# Changing a nanobody at the surface of human N-alpha-acetyltransferase 40

A loop tryptophan was the most distinctive residue of this site on human N-alpha-acetyltransferase 40, a site it shared with acidic side chains, tyrosines and cysteines. The structures described here were computed rather than measured, so every effect on binding should be read as a prediction.

Target sequence: GRKSSKAKEKKQKRLEERAAMDAVCAKVDAANRLGDPLEAFPVFKKYDRNGLNVSIECKRVSGLEPATVDWAFDLTKTNMQTMYEQSEWGWKDREKREEMTDDRAWYLIAWENSSVPVAFSHFRFDVECGDEVLYCYEVQLESKVRRKGLGKFLIQILQLMANSTQMKKVMLTVFKHNHGAYQFFREALQFEIDDSSPSMSGCCGEDCSYEILSRRTKFGDSHHSHAGGHCGGCCH

Starting nanobody: QLQLVESGGGLVQAGGSMRLSCAASGTSYVSLWGWHRQAPGKQRELVAKIIGDSTTYDDSVKGRFTISRDNTKNTVYLQMNSLKVEDTAVYYCAAVTPRFGRRPYWGQGTQVTVSS

Predicted structure:
């Protein structure tokens, strides 16, 4: 009777949900199989403004020389250790290095004179709460290249790559006590507080020291927003 | 990705005790643990949280519930004493880590039913 009709509808809905999740994972997997996500965008491989003349490359961590990885870690520690110590995370060399050398890590590296690294971003293509995203783990600049537009340019590249790989948004984490970075992302770059942020989910209340911020791509259709966040990964 | 596995729920008489456990997968460091609950028809509410050695409790459970952690087992506990019918809810553990997307991670939930 009609009970079998309702069971068929429920089974069909489950099949559609699985197909949707498979599509999300396929986009992330395709992005992670790229050789060079910037290959089609050579104009973004150079930044020659405000007294800077740098070249920018995009590589998986496996394509970086060990010395470059060591430089990126040391720069991150120099720039961020105190911020981490002022948070519930604390600073742990081994944990940060493992994060930065995870085989899913991608890097933008800015090179002065093609030989001296001066800035980088660590990012990943991943699934967050059921959405295909570009997640920015780090943006770090040497002091001599700061406040010359390079940081904003690196984030614009992340947005470009998120669009070209059909990710729904660029996501990042920022400490609340890192007032300069918070203002930069929220006001200058108009990132929004993401639905998955601790402040939105109610998990740790007001005691978390950070926010998760995001900026949608054209693929981040508002018709698909999720109140409260569905938090599970599907791609391994 | 961080996975949380809850255990210890079930049926208990009023005045009784129960201990909930939640273990995080792998060797990932968890910086903040929380226990939340959701009673029928109500919003999910924070019950207790622990950051390092610092604990915080909802007023309705102070003196009756104790949150604790075992970092060597990557596990958080909720000891619930002097249980009341009003404590009946689905209890969820939550974890925050500096790795794996940094969003809070949630367990599947475990039912606690307190009968008179």

Residues are numbered sequentially along each chain, not by an antibody scheme. The tryptophan, target W89, initially touched binder S31 in CDR1 and binder P98 and R102 in CDR3. Binder R99, R102 and R103 paired with target glutamates, and binder K49 in CDR2 paired with target D207. Each candidate was made from the current lead and compared with it.

## Candidate 1: G101I+R103H

Both changes lay in CDR3. The backbone of G101 had hydrogen-bonded to target Y135 and Y137, while R103 had formed a salt bridge with target E128 and rested against target S196 and C231.

Predicted affinity fell sharply, and the nanobody could not be placed reliably. A branched side chain may have crowded the loop, or the shorter, mostly neutral histidine may have lost the salt bridge, but the two effects could not be separated.

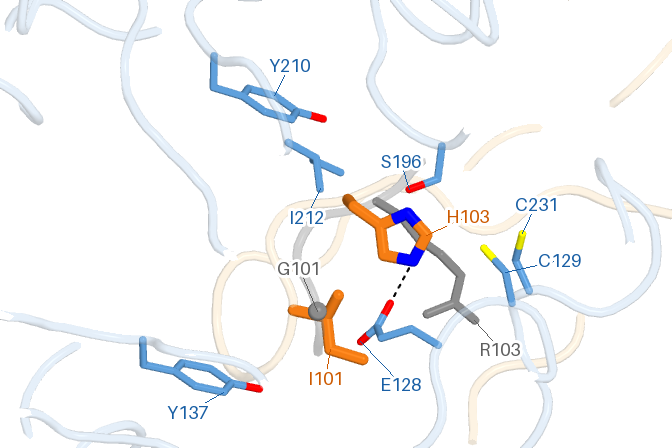
G101I+R103H near target E128, Y137, S196 and C231, with old side chains in gray, new ones in orange and target residues in blue. Here and below, any dashes link polar atoms that lie close in one sampled model; the discussion ignores those that don't recur across predictions.

## Candidate 2: R102G

In CDR3, R102 had lain against target W89 and T173 and formed a salt bridge with target E99, close to the like charge of target K96. Its backbone had hydrogen-bonded to target Y210.

This candidate greatly underperformed in silico and gave no dependable binding geometry. Glycine probably gave up both the packing and the charge pairing, and may also have loosened the loop.

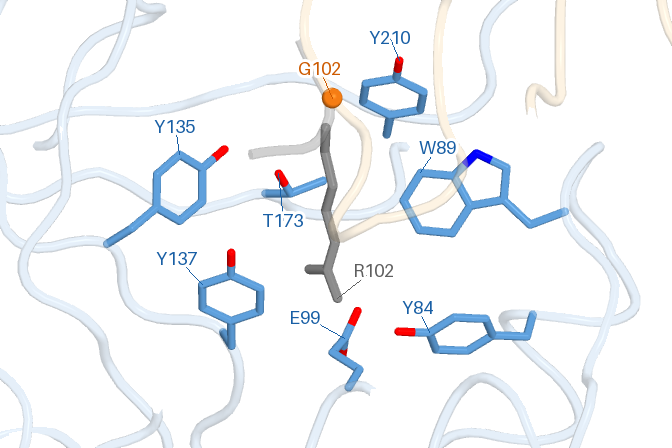
R102G with target W89, E99, T173 and Y210.

## Candidate 3: F100W

F100, also in CDR3, had only grazed target R104, E128 and Y137.

With tryptophan there, predicted affinity fell steeply, and the modelled complex became uncertain. Such light contacts did not explain the loss, although the larger ring may have been hard for the loop to accommodate.

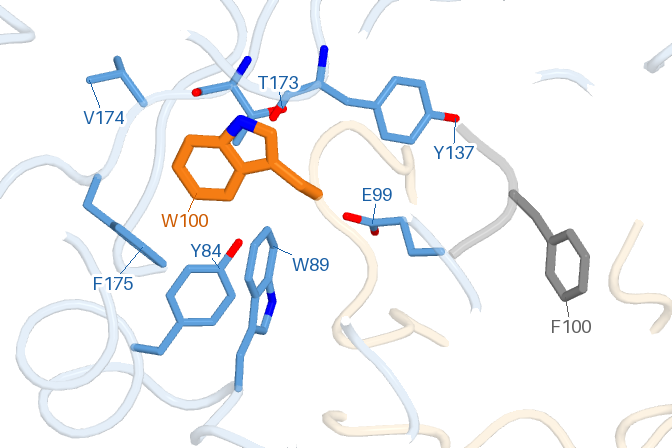
F100W near target Y84, W89, Y137 and F175, with the old binder laid onto the new pose.

## Candidate 4: L32Y

In CDR1, L32 had rested against target C204.

Predicted affinity rose markedly, and L32Y was carried forward. The tyrosine touched target C203, C204 and D207. Elsewhere, binder I51, R102 and R103 gained packing against target D207, Y210 and C129, respectively, while binder S31 lost contact with target W89. A broad ring with a polar tip plausibly suited this patch, where cysteines lay beside an aspartate.

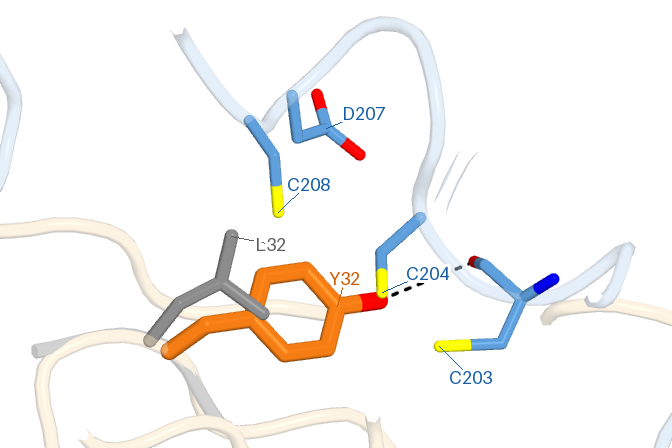
L32Y with target C203, C204, D207 and C208.

## Candidate 5: G101R

In the current lead, the backbone of G101 had hydrogen-bonded to target Y135.

The arginine variant underperformed in silico by a wide margin. R101 formed salt bridges with target E99 and E138, lay against target W89 and Y137, and hydrogen-bonded to target Y84, but it also approached the positive target K96. Meanwhile, binder R102 left target W89, and binder R99 lost its salt bridge with target E95. The new side chain apparently made its contacts at its neighbors' expense.

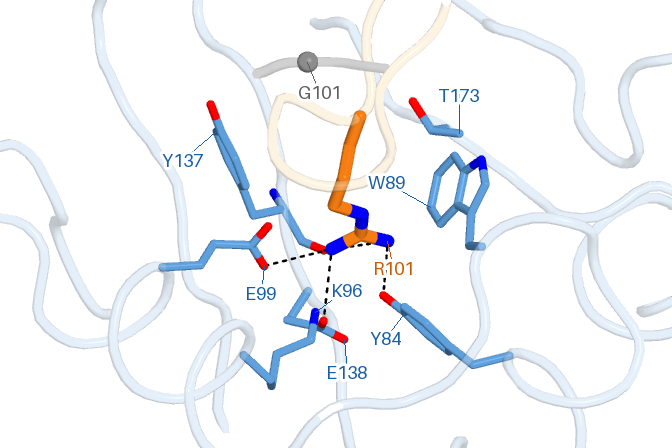
G101R near target Y84, W89, K96, E99 and E138, with the old binder superimposed on the new pose.

## Candidate 6: I51N

I51, in CDR2, had leaned against target D207.

The change brought a large fall in predicted affinity and left no trustworthy placement. That contact alone hardly accounted for the result, so the nonpolar isoleucine may also have supported the nanobody's own loops.

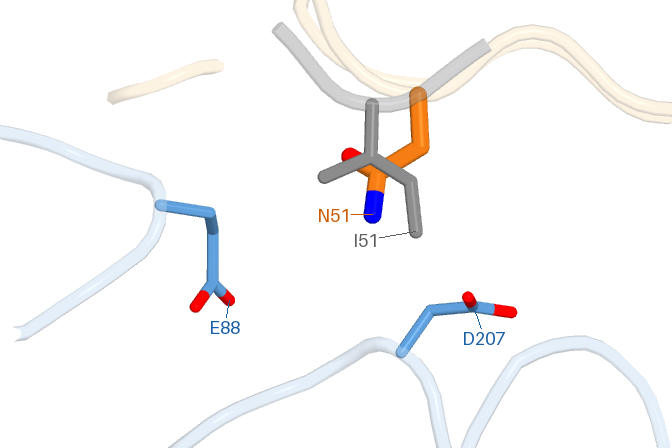
I51N with target E88 and D207.

## Candidate 7: G101F

This change added an aromatic ring at G101, whose backbone had bonded to target Y135.

In silico, the candidate badly underperformed the current lead. F101 nestled among target Y84, S87, W89, T173, F175 and Y210, but the nanobody shifted. Binder R102 lost target W89, and binder Y29 lost target K92. The ring seemed to fit only by disturbing the rest of the interface.

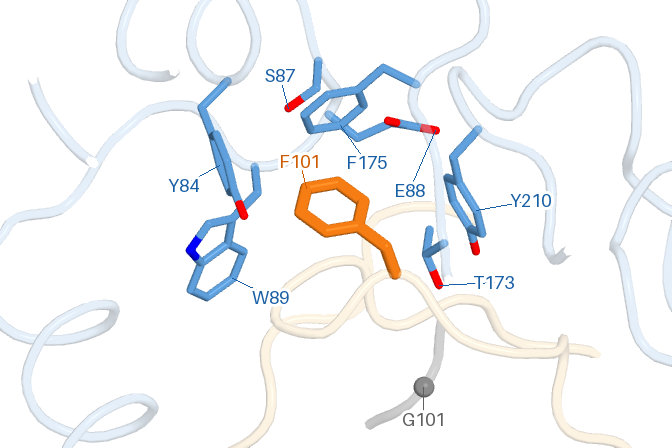
G101F near target Y84, W89, F175 and Y210, with the old binder overlaid on the new pose.

## Candidate 8: R99L+G101R

In CDR3, R99 had formed salt bridges with target E95 and E98, and G101 had made its backbone bond to target Y135.

Predicted affinity fell far below that of the current lead. L99 merely touched target E95, while R101 again paired with target E99 and E138. Binder R102 left target W89 and gained salt bridges with target D126 and E128. Removing the charge at position 99 may have hurt, but G101R alone had already caused a large predicted loss.

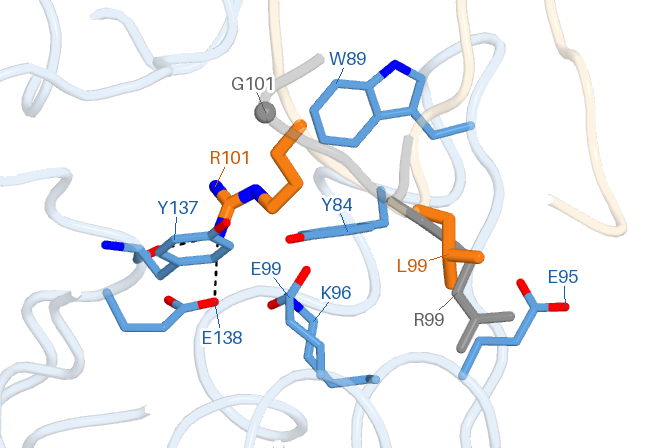
R99L+G101R near target W89, E95, E99 and E138, with the old binder laid onto the new pose.

## Candidate 9: G101V

Here a small branched side chain replaced G101, the backbone partner of target Y135.

Valine also underperformed heavily in silico, with no well-defined complex. This suggested that even modest bulk was unwelcome, or that the loop needed backbone angles most readily adopted by glycine.

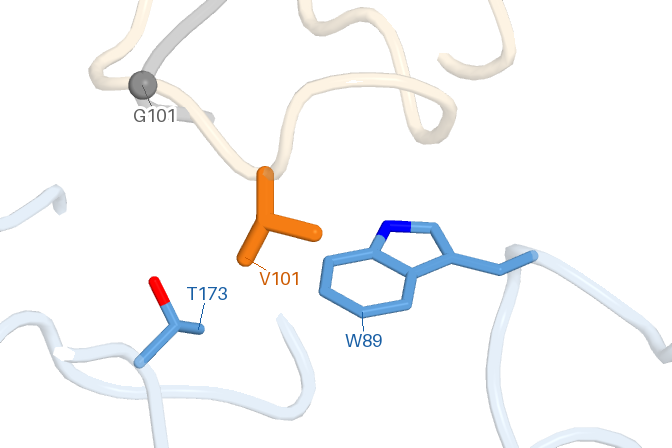
G101V near target W89 and T173, with the old binder superimposed on the new pose.

## Candidate 10: Y29N+G52N

Y29 in CDR1 had lain against target K92 and hydrogen-bonded to the backbone of target W89. G52 in CDR2 had made no lasting contact with the target.

The pair outperformed the current lead in silico, and both changes were kept alongside L32Y. N29 hydrogen-bonded to target K92 and touched target E95, while binder N52 and I51 met target E88. Small polar amides probably suited this charged surface, although neither change could be credited alone.

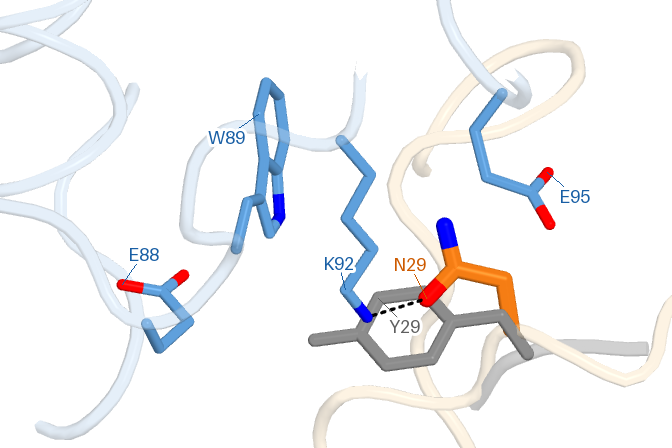
Y29N with target E88, W89, K92 and E95.

## Candidate 11: S31F

In the current lead, S31 of CDR1 had touched only target E88.

With phenylalanine, predicted affinity rose, and this candidate became the current lead. F31 kept that contact and reached target W89 and C208, likely covering nonpolar surface that serine was too small to span. Binder Q1 and N52 gained hydrogen bonds to the backbones of target V127 and E88, respectively, while binder I51 and V96 lost contact with target E88 and C208.

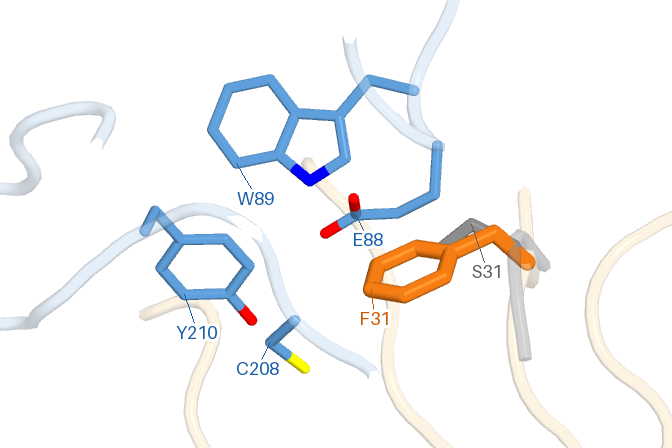
S31F with target E88, W89, C208 and Y210.

## Candidate 12: G101R

In the updated lead, the G101 backbone had hydrogen-bonded to target E128 and Y135.

Predicted affinity fell. This time R101 formed salt bridges with target D126 and E128 and a hydrogen bond with target Y137, but binder R102 lost its hold on target T173. Although the arginine had found different partners, it again appeared to unsettle its neighbor.

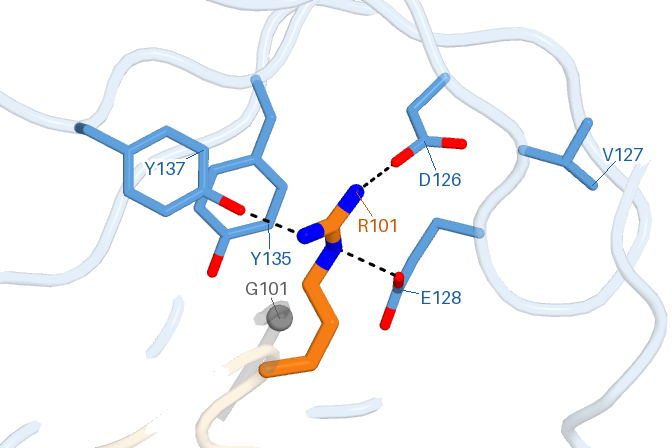
G101R with target D126, E128, Y135 and Y137.

## Candidate 13: R102F

By now R102 lay against target W89, T173 and Y210, hydrogen-bonded to the latter two, and paired with target E99 near target K96.

The phenylalanine variant severely underperformed in silico, and its position on the target was unresolved. A ring could offer packing, but presumably could not replace arginine's charge, reach and side-chain hydrogen bonding.

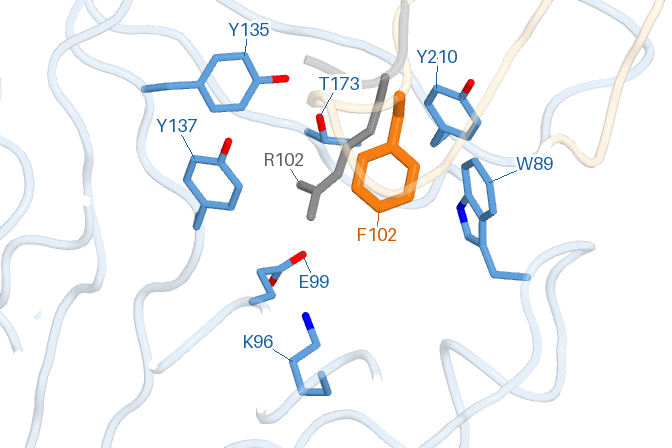
R102F with target W89, K96, E99, T173 and Y210.

## Candidate 14: R102W+R103S

R102 had held the same network around target W89 and E99. R103 had paired with target E128 and rested against target C129, S196 and C231.

Predicted affinity fell drastically, and no convincing complex emerged. Removing both positive charges from an acidic site was a likely cause, though the share of each change remained unknown.

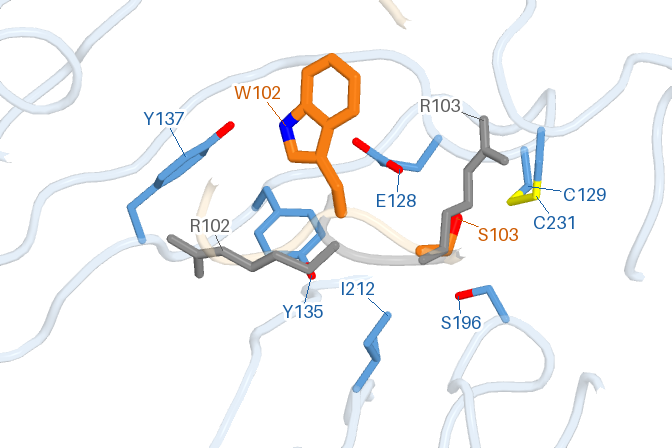
R102W+R103S with target E128, C129, Y135, Y137, S196 and C231.

## The final design and the target's preferences

The best design was candidate 11, carrying Y29N+S31F+L32Y+G52N. It far outperformed the starting nanobody in silico, and its interface was predicted with confidence.

Final nanobody: QLQLVESGGGLVQAGGSMRLSCAASGTSNVFYWGWHRQAPGKQRELVAKIINDSTTYDDSVKGRFTISRDNTKNTVYLQMNSLKVEDTAVYYCAAVTPRFGRRPYWGQGTQVTVSS

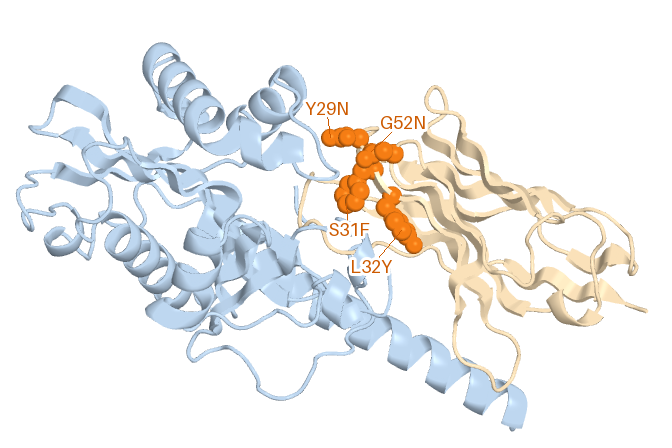
The whole final complex, with the target in pale blue, the binder in pale orange and the side chains that differ from the start as orange spheres.

The predictions favored an unchanged, positively charged CDR3. Binder R99 paired with target E95 and E98, binder R102 with target E99 beside W89, and binder R103 with target E128. Binder G101 contributed through its backbone alone.

The predicted gains came from CDR1 and CDR2. Aromatic rings were favored at binder positions 31 and 32, against target W89 and the cysteine-rich stretch from C203 to C208. Asparagines at binder positions 29 and 52 were favored as a pair. Binder I51 was worth keeping beside target D207, where binder K49 retained a salt bridge whose importance went untested.

The predictions argued against replacing binder R102, enlarging F100 to tryptophan or making I51 an asparagine. They also disfavored every replacement tried for G101, even those that made extensive new contacts of their own.